Antibody variants against the RNA-binding protein KhpA

The target is the bacterial RNA-binding protein KhpA: MKEFVEYIIKSLVEHPEDVSVSESTGEKSIVLEIRVKESDIGLVVGRQGNTIMSVRRLVNAVGRKQGKTVRVSIIE

The starting antibody Fv, numbered sequentially along each chain, is: VH: QVQLVQSGAEVKKPGASVKVSCKAFGYTFTSYLMHWVRQAPGQGLEWVGWIILSSGQTNYAQKFQGRVTMTRDTSISTAYMELSRLRSDDTAVYYCARKSFSASGDVIWGQGTMVTVSS VL: DIQMTQSPSSVSASVGDRVTIACRASESVYAYLNWYQQRPGKAPQLLIYAADKLASGVPSRFSGSGSGTDFTLTINSLQPEDFATYYCQQDMYGPVTFGGGTKLEIK

All structures and binding effects here come from computation, not measurement.

The first mutant makes the light-chain edits A50G and D52G. A50 grazes the target's R71, while D52 has no steady contact. Versus the starting design, our first incumbent, this mutant is probably a far weaker binder. It has no reliable modelled pose. The contacts explain little, though two glycines may make this loop too flexible.

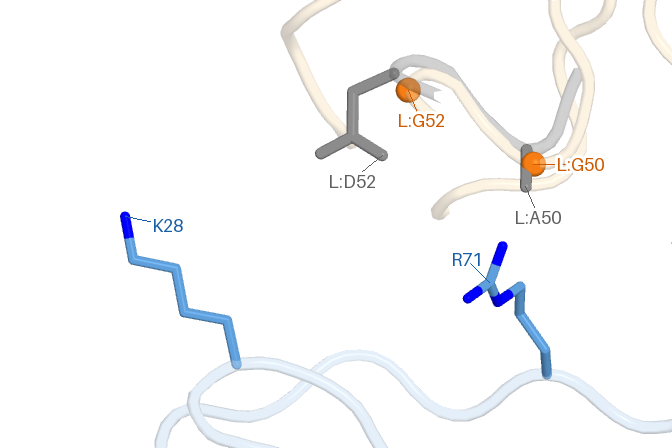
Light-chain A50G and D52G are shown with target K28 and R71, with old side chains gray, new ones orange and target residues blue. Each close-up shows one of several predicted models, with close polar atoms joined by dashes; the discussion ignores those that don't recur across predictions.

Next come light-chain Y30R and D52S. Y30 rests against the target's helical R57 and N60, and D52 has no regular partner. If tested, this mutant should come out far behind the incumbent. Its placement is uncertain, but an arginine facing target R57 could replace aromatic packing with charge repulsion.

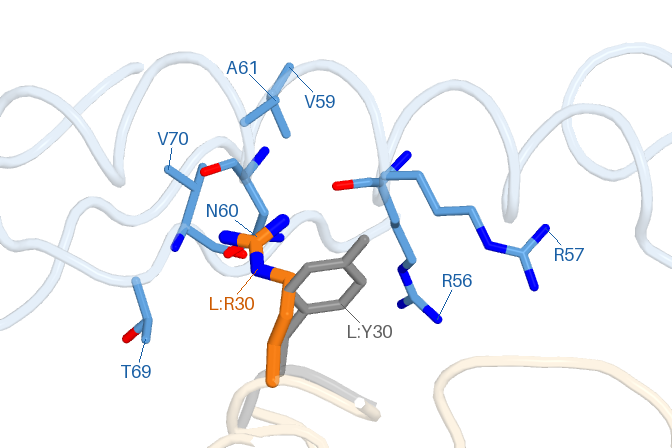
Light-chain Y30R is laid onto the earlier design's pose, beside target residues including R56, R57 and N60.

Heavy-chain S31A and A103G alter a serine that hydrogen-bonds to target E38 and an alanine whose backbone bonds to target S73. As modelled, the pair appears to leave binding about the same, so the incumbent stays. A31 only brushes target E38 and E76, and G103 brushes R71 and S73. The lost hydrogen bonds may be worth little because water can replace them.

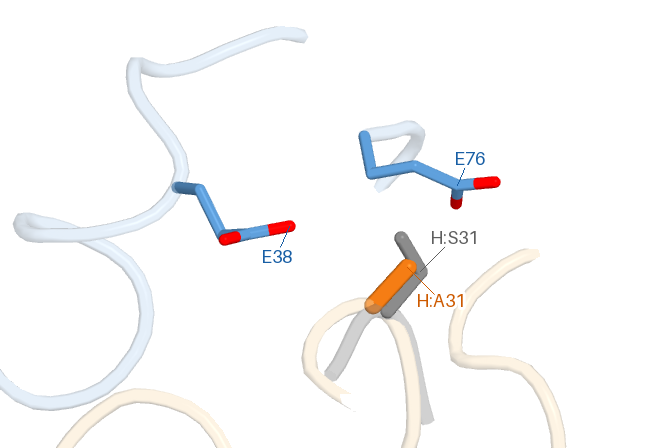
Heavy-chain S31A is shown with target E38 and E76.

Heavy-chain I52L and N59D both fall in CDR-H2. I52 lies against target V45, while N59 contacts target Q48 and hydrogen-bonds to its backbone. This mutant is predicted to bind more weakly than the incumbent. No dependable pose emerges. Leucine's different branching may fit less well, and aspartate lacks asparagine's side-chain hydrogen-bond donor, so either edit could be responsible.

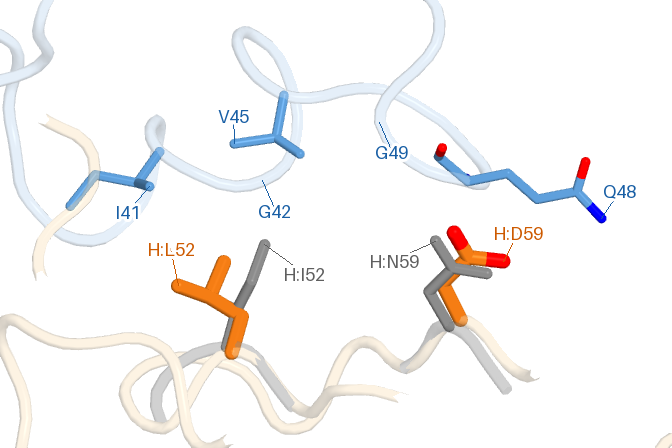
Heavy-chain N59D and I52L appear with target residues including V45 and Q48.

Light-chain Y49V changes a framework residue with no steady target contact, and light-chain D91E lengthens a residue whose backbone bonds to target R56. In a test, this mutant would be expected to trail the incumbent badly. It cannot be placed with confidence. Neither old side chain has an evident role in gripping the target, so the harm may be indirect, through loop shape.

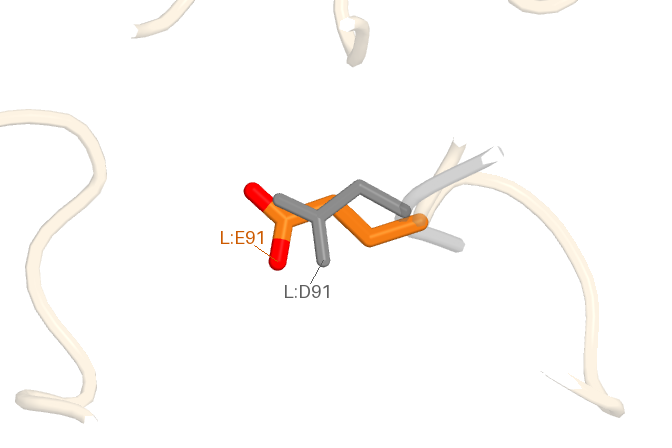
Light-chain D91E is shown, with no target residue near enough to draw.

Light-chain A31N and Y93F change an alanine that just reaches target T69 and a tyrosine lying against target I52 and R56. The modelled pair appears to enhance binding greatly, and both edits pass into the new incumbent. N31 contacts target T69 and R71, hydrogen-bonding to R71 through both backbone and side chain. F93 keeps the tyrosine's partners and adds target V45. An amide plausibly suits the polar strand, and a ring without its hydroxyl the hydrophobic patch, but their contributions cannot be separated.

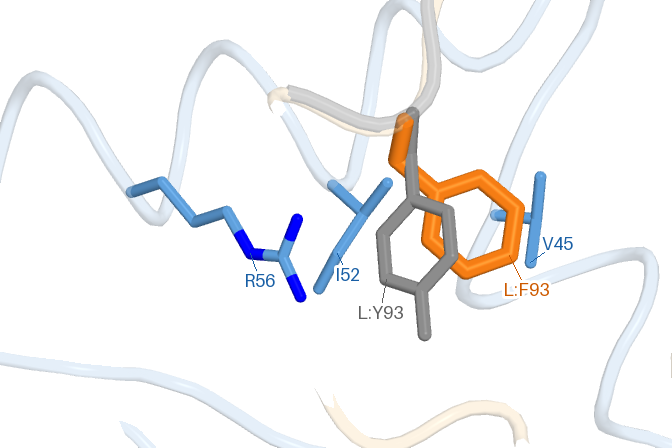
Light-chain Y93F is shown with target V45, I52 and R56.

Heavy-chain T30N replaces a hydrogen-bond partner of target E38, while light-chain Y30D removes the ring on target R57 and N60. Versus the incumbent, this mutant is predicted to be the weaker binder. Heavy-chain N30 scarcely reaches E38. Light-chain D30 keeps N60 and forms a salt bridge with target R64, but its neighbour N31 loses T69. The new charge pair and a few contacts gained elsewhere apparently do not repay the losses.

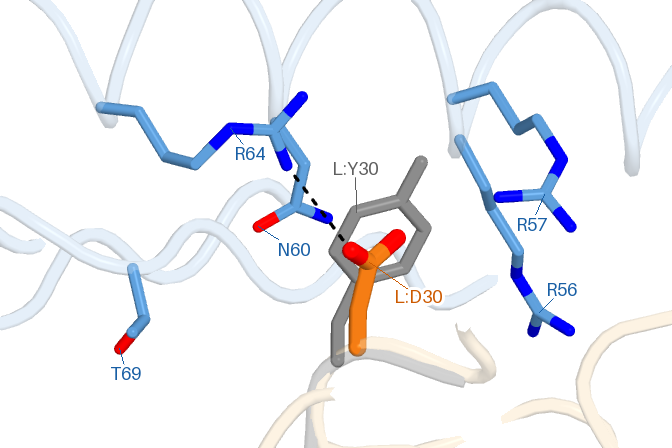
Light-chain Y30D appears with target residues including R57, N60 and R64.

Heavy-chain W50I and F101Y alter two aromatics: W50 sits on target V45, and F101 on target I41 and I74. If tested, the mutant should fall far behind the incumbent. Modelling yields no trustworthy pose. Isoleucine may leave a gap where the broad indole was, and tyrosine may push a hydroxyl into a hydrophobic site.

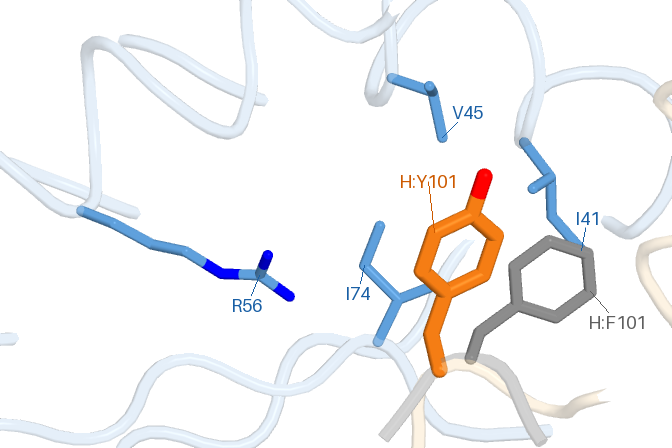
Heavy-chain F101Y is shown with target I41, V45, R56 and I74.

Heavy-chain F101L comes with light-chain Y32W. F101 covers target I41 and I74; Y32 lies against target R56 and R71 and hydrogen-bonds to R56 and the V72 backbone. In the model, these edits appear to impair binding severely. L101 retains both partners and makes a backbone bond with I74. W32 contacts R56, R71 and V72 but makes neither hydrogen bond, and light-chain D91 loses its bond to R56. The broken polar network is a likely cause, though leucine may also fill its site less well.

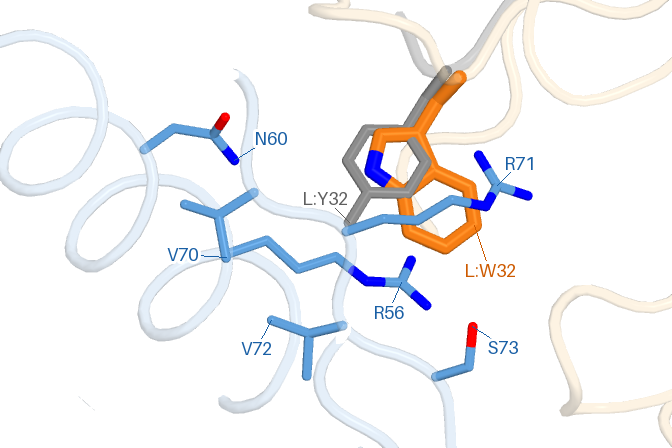
Light-chain Y32W appears with target residues including R56, R71 and V72.

Heavy-chain T30I and light-chain Y30G revisit the threonine bonded to target E38 and the tyrosine on target R57 and N60. The predicted result is a much weaker binder than the incumbent. I30 touches E38 without a hydrogen bond, and G30 only skims target N60 and T69. Other light-chain contacts shift: M92 gains N60, F93 trades target V45 and I52 for R57, and N31 stops packing against R71. The tyrosine may therefore help seat the whole light chain.

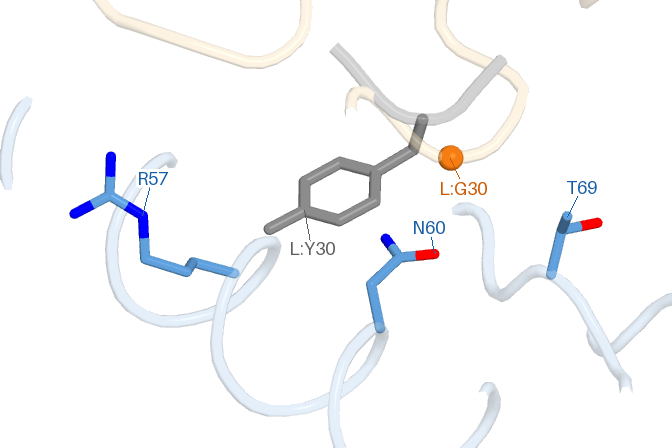
Light-chain Y30G is shown with target R57, N60 and T69.

Heavy-chain W50L replaces the ring on target V45, and light-chain N31E replaces the amide engaging target T69 and R71. This mutant is expected to finish far behind the incumbent. Its bound position is unresolved. Glutamate's charge should suit R71, but it may be too long, and shrinking heavy-chain W50 is a feature shared with an earlier mutant that fares as poorly.

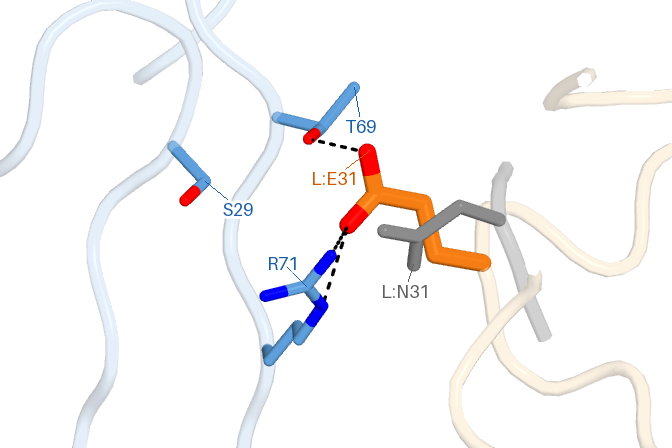
Light-chain N31E is shown with target S29, T69 and R71.

Heavy-chain A103N is paired with light-chain N31D. The backbone of A103 now bonds to target R71 and S73, while N31 holds T69 and R71. Modelled binding appears essentially unaffected, and the incumbent remains. N103 only grazes the alanine's partners. D31 keeps T69 and the backbone bond to R71 and forms a salt bridge with that arginine, although light-chain A50 loses its contact there. A short polar residue, neutral or acidic, seems to serve at light-chain position 31.

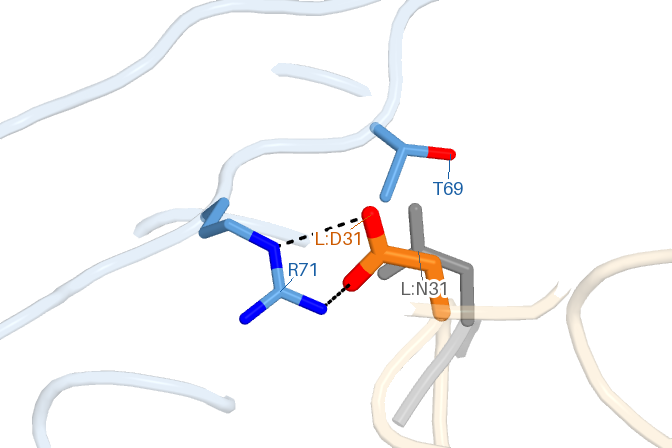
Light-chain N31D is shown with target T69 and R71.

Heavy-chain F101N and light-chain Y32R replace the ring on target I41 and I74 and the ring against target R56 and R71. Versus the incumbent, the prediction is a far weaker binder. No convincing pose is found. Asparagine is probably a poor match for two isoleucines, and the new arginine would face two positive charges.

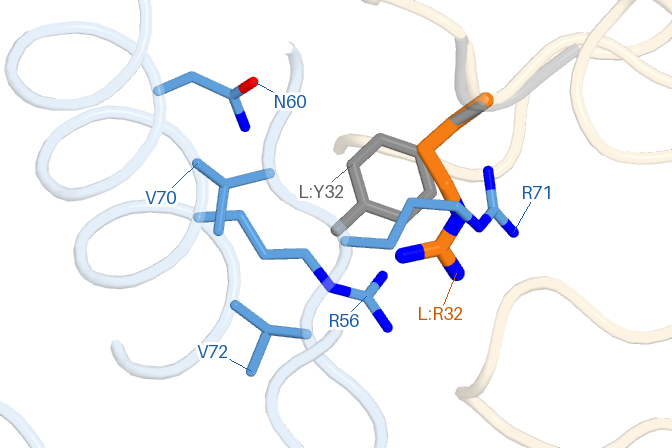
Light-chain Y32R is laid onto the earlier design's pose, near target residues including R56, R71 and V72.

Heavy-chain S104L changes a residue with no lasting target contact, while light-chain Y32P removes the tyrosine linking target R56, R71 and V72. If tested, this mutant should lag far behind the incumbent. Neither new residue holds the target steadily. Light-chain N31 also loses T69 and its backbone bond to R71, and light-chain A50 loses R71. Proline is the likelier culprit, since it removes the aromatic ring and may distort CDR-L1.

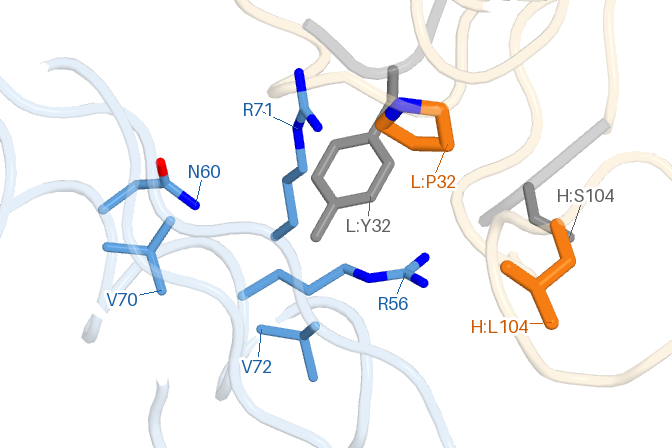
Light-chain Y32P and heavy-chain S104L appear with target residues including R56, R71 and V72.

Heavy-chain S31M accompanies light-chain M92D. In the incumbent, S31 only brushes target E38 and E76, and M92 lies on target M53. The modelled pair appears to enhance binding, and this mutant becomes the incumbent. M31 rests against both glutamates, while D92 keeps M53. Heavy-chain F101 gains target V45 and light-chain Y30 gains R56. Light-chain Y32 exchanges its hydrogen bond to R56 for one to the V70 backbone, and light-chain E27 loses its salt bridge with R57. Methionine's reach may help, as may an acid near the arginine-rich helix, but neither edit is tested alone.

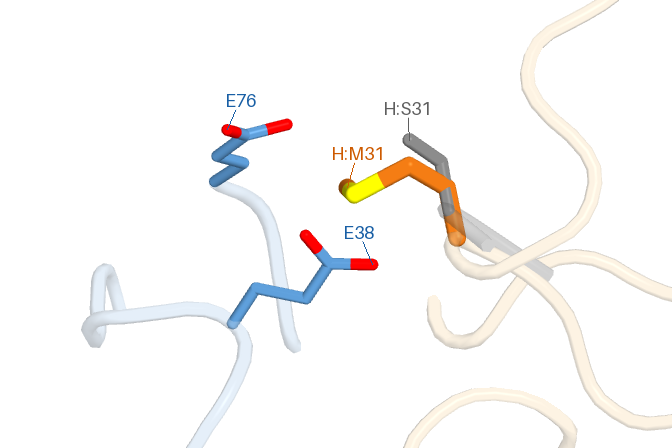
Heavy-chain S31M is shown with target E38 and E76.

Heavy-chain S54Y enlarges a residue touching target E38, and light-chain P95Q changes one with no steady partner. Versus the incumbent, this mutant is predicted to be the stronger binder, and both edits are kept. Y54 spans target E38 and S39, and the backbone of heavy-chain M31 gains a hydrogen bond to E38. Q95 also lacks a steady contact. Wider coverage by the ring is a plausible reason, though removing proline could help indirectly.

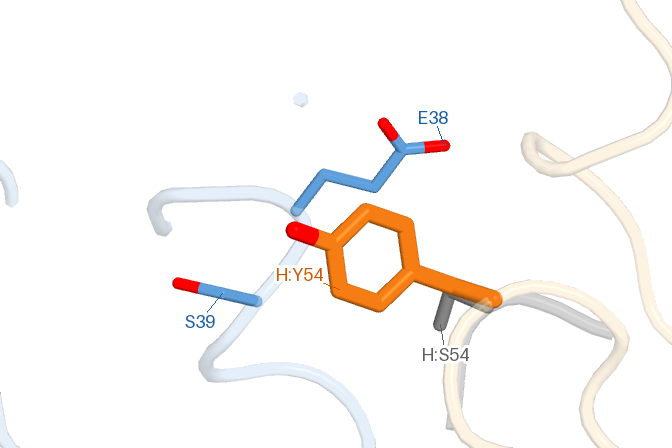
Heavy-chain S54Y is shown with target E38 and S39.

Heavy-chain Y54S takes that ring off target E38 and S39, while light-chain Y30E replaces the tyrosine now on target R56 and N60. If tested, the mutant should come out far behind the incumbent. S54 reaches only E38. E30 contacts N60 and forms a salt bridge with target R64, but light-chain N31 loses its hydrogen bonds to R71. Again, reaching R64 seems insufficient to offset lost packing and a disturbed neighbour.

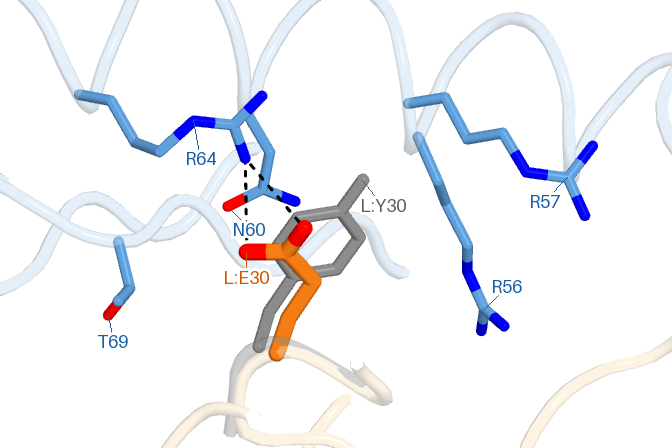
Light-chain Y30E appears with target residues including R56, N60 and R64.

The best design overall carries heavy-chain S31M and S54Y with light-chain A31N, M92D, Y93F and P95Q. It has a confidently modelled interface and is predicted to bind far better than the start.

Its sequence is: VH: QVQLVQSGAEVKKPGASVKVSCKAFGYTFTMYLMHWVRQAPGQGLEWVGWIILYSGQTNYAQKFQGRVTMTRDTSISTAYMELSRLRSDDTAVYYCARKSFSASGDVIWGQGTMVTVSS VL: DIQMTQSPSSVSASVGDRVTIACRASESVYNYLNWYQQRPGKAPQLLIYAADKLASGVPSRFSGSGSGTDFTLTINSLQPEDFATYYCQQDDFGQVTFGGGTKLEIK

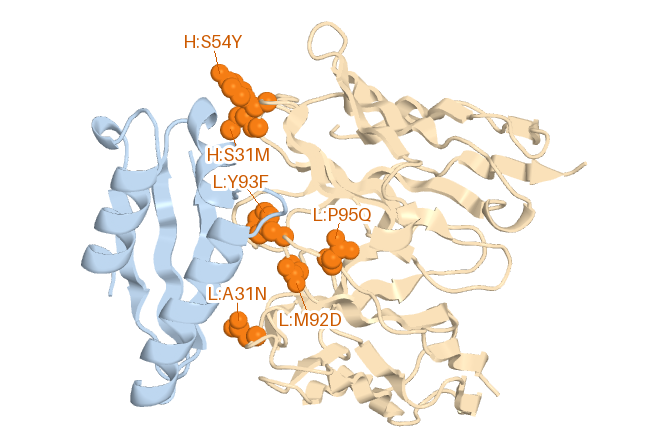
The whole final complex is shown with the target pale blue, the binder pale orange and side chains that differ from the start as orange spheres.

Against KhpA, the predictions favor hydrophobic cover for target I41, V45, I52, M53 and I74, supplied by heavy-chain W50, I52 and F101 and light-chain F93. Backbone hydrogen bonds from heavy-chain F101 and S102 to target I74 accompany this packing. Around target E38, they favor larger side chains, methionine at heavy-chain 31 and tyrosine at 54, with heavy-chain T30 retained for its hydrogen bond.

On the target's arginine-rich face, the predictions favor tyrosines at light-chain 30 and 32, the first for packing and the second also for bonding to the strand backbone. Light-chain 31 suits asparagine or aspartate beside target R71, and light-chain 92 accepts aspartate. Heavy-chain 103 appears tolerant of glycine and asparagine.

The predictions disfavor trading the light-chain Y30 ring for a salt bridge, placing arginine opposite the target's arginines, shrinking heavy-chain W50, and replacing heavy-chain F101 or light-chain Y32, even with another aromatic. Mutants that bring glycine or proline into the light-chain loops also fare poorly. Because every mutant carries two edits, each single-position preference remains an inference.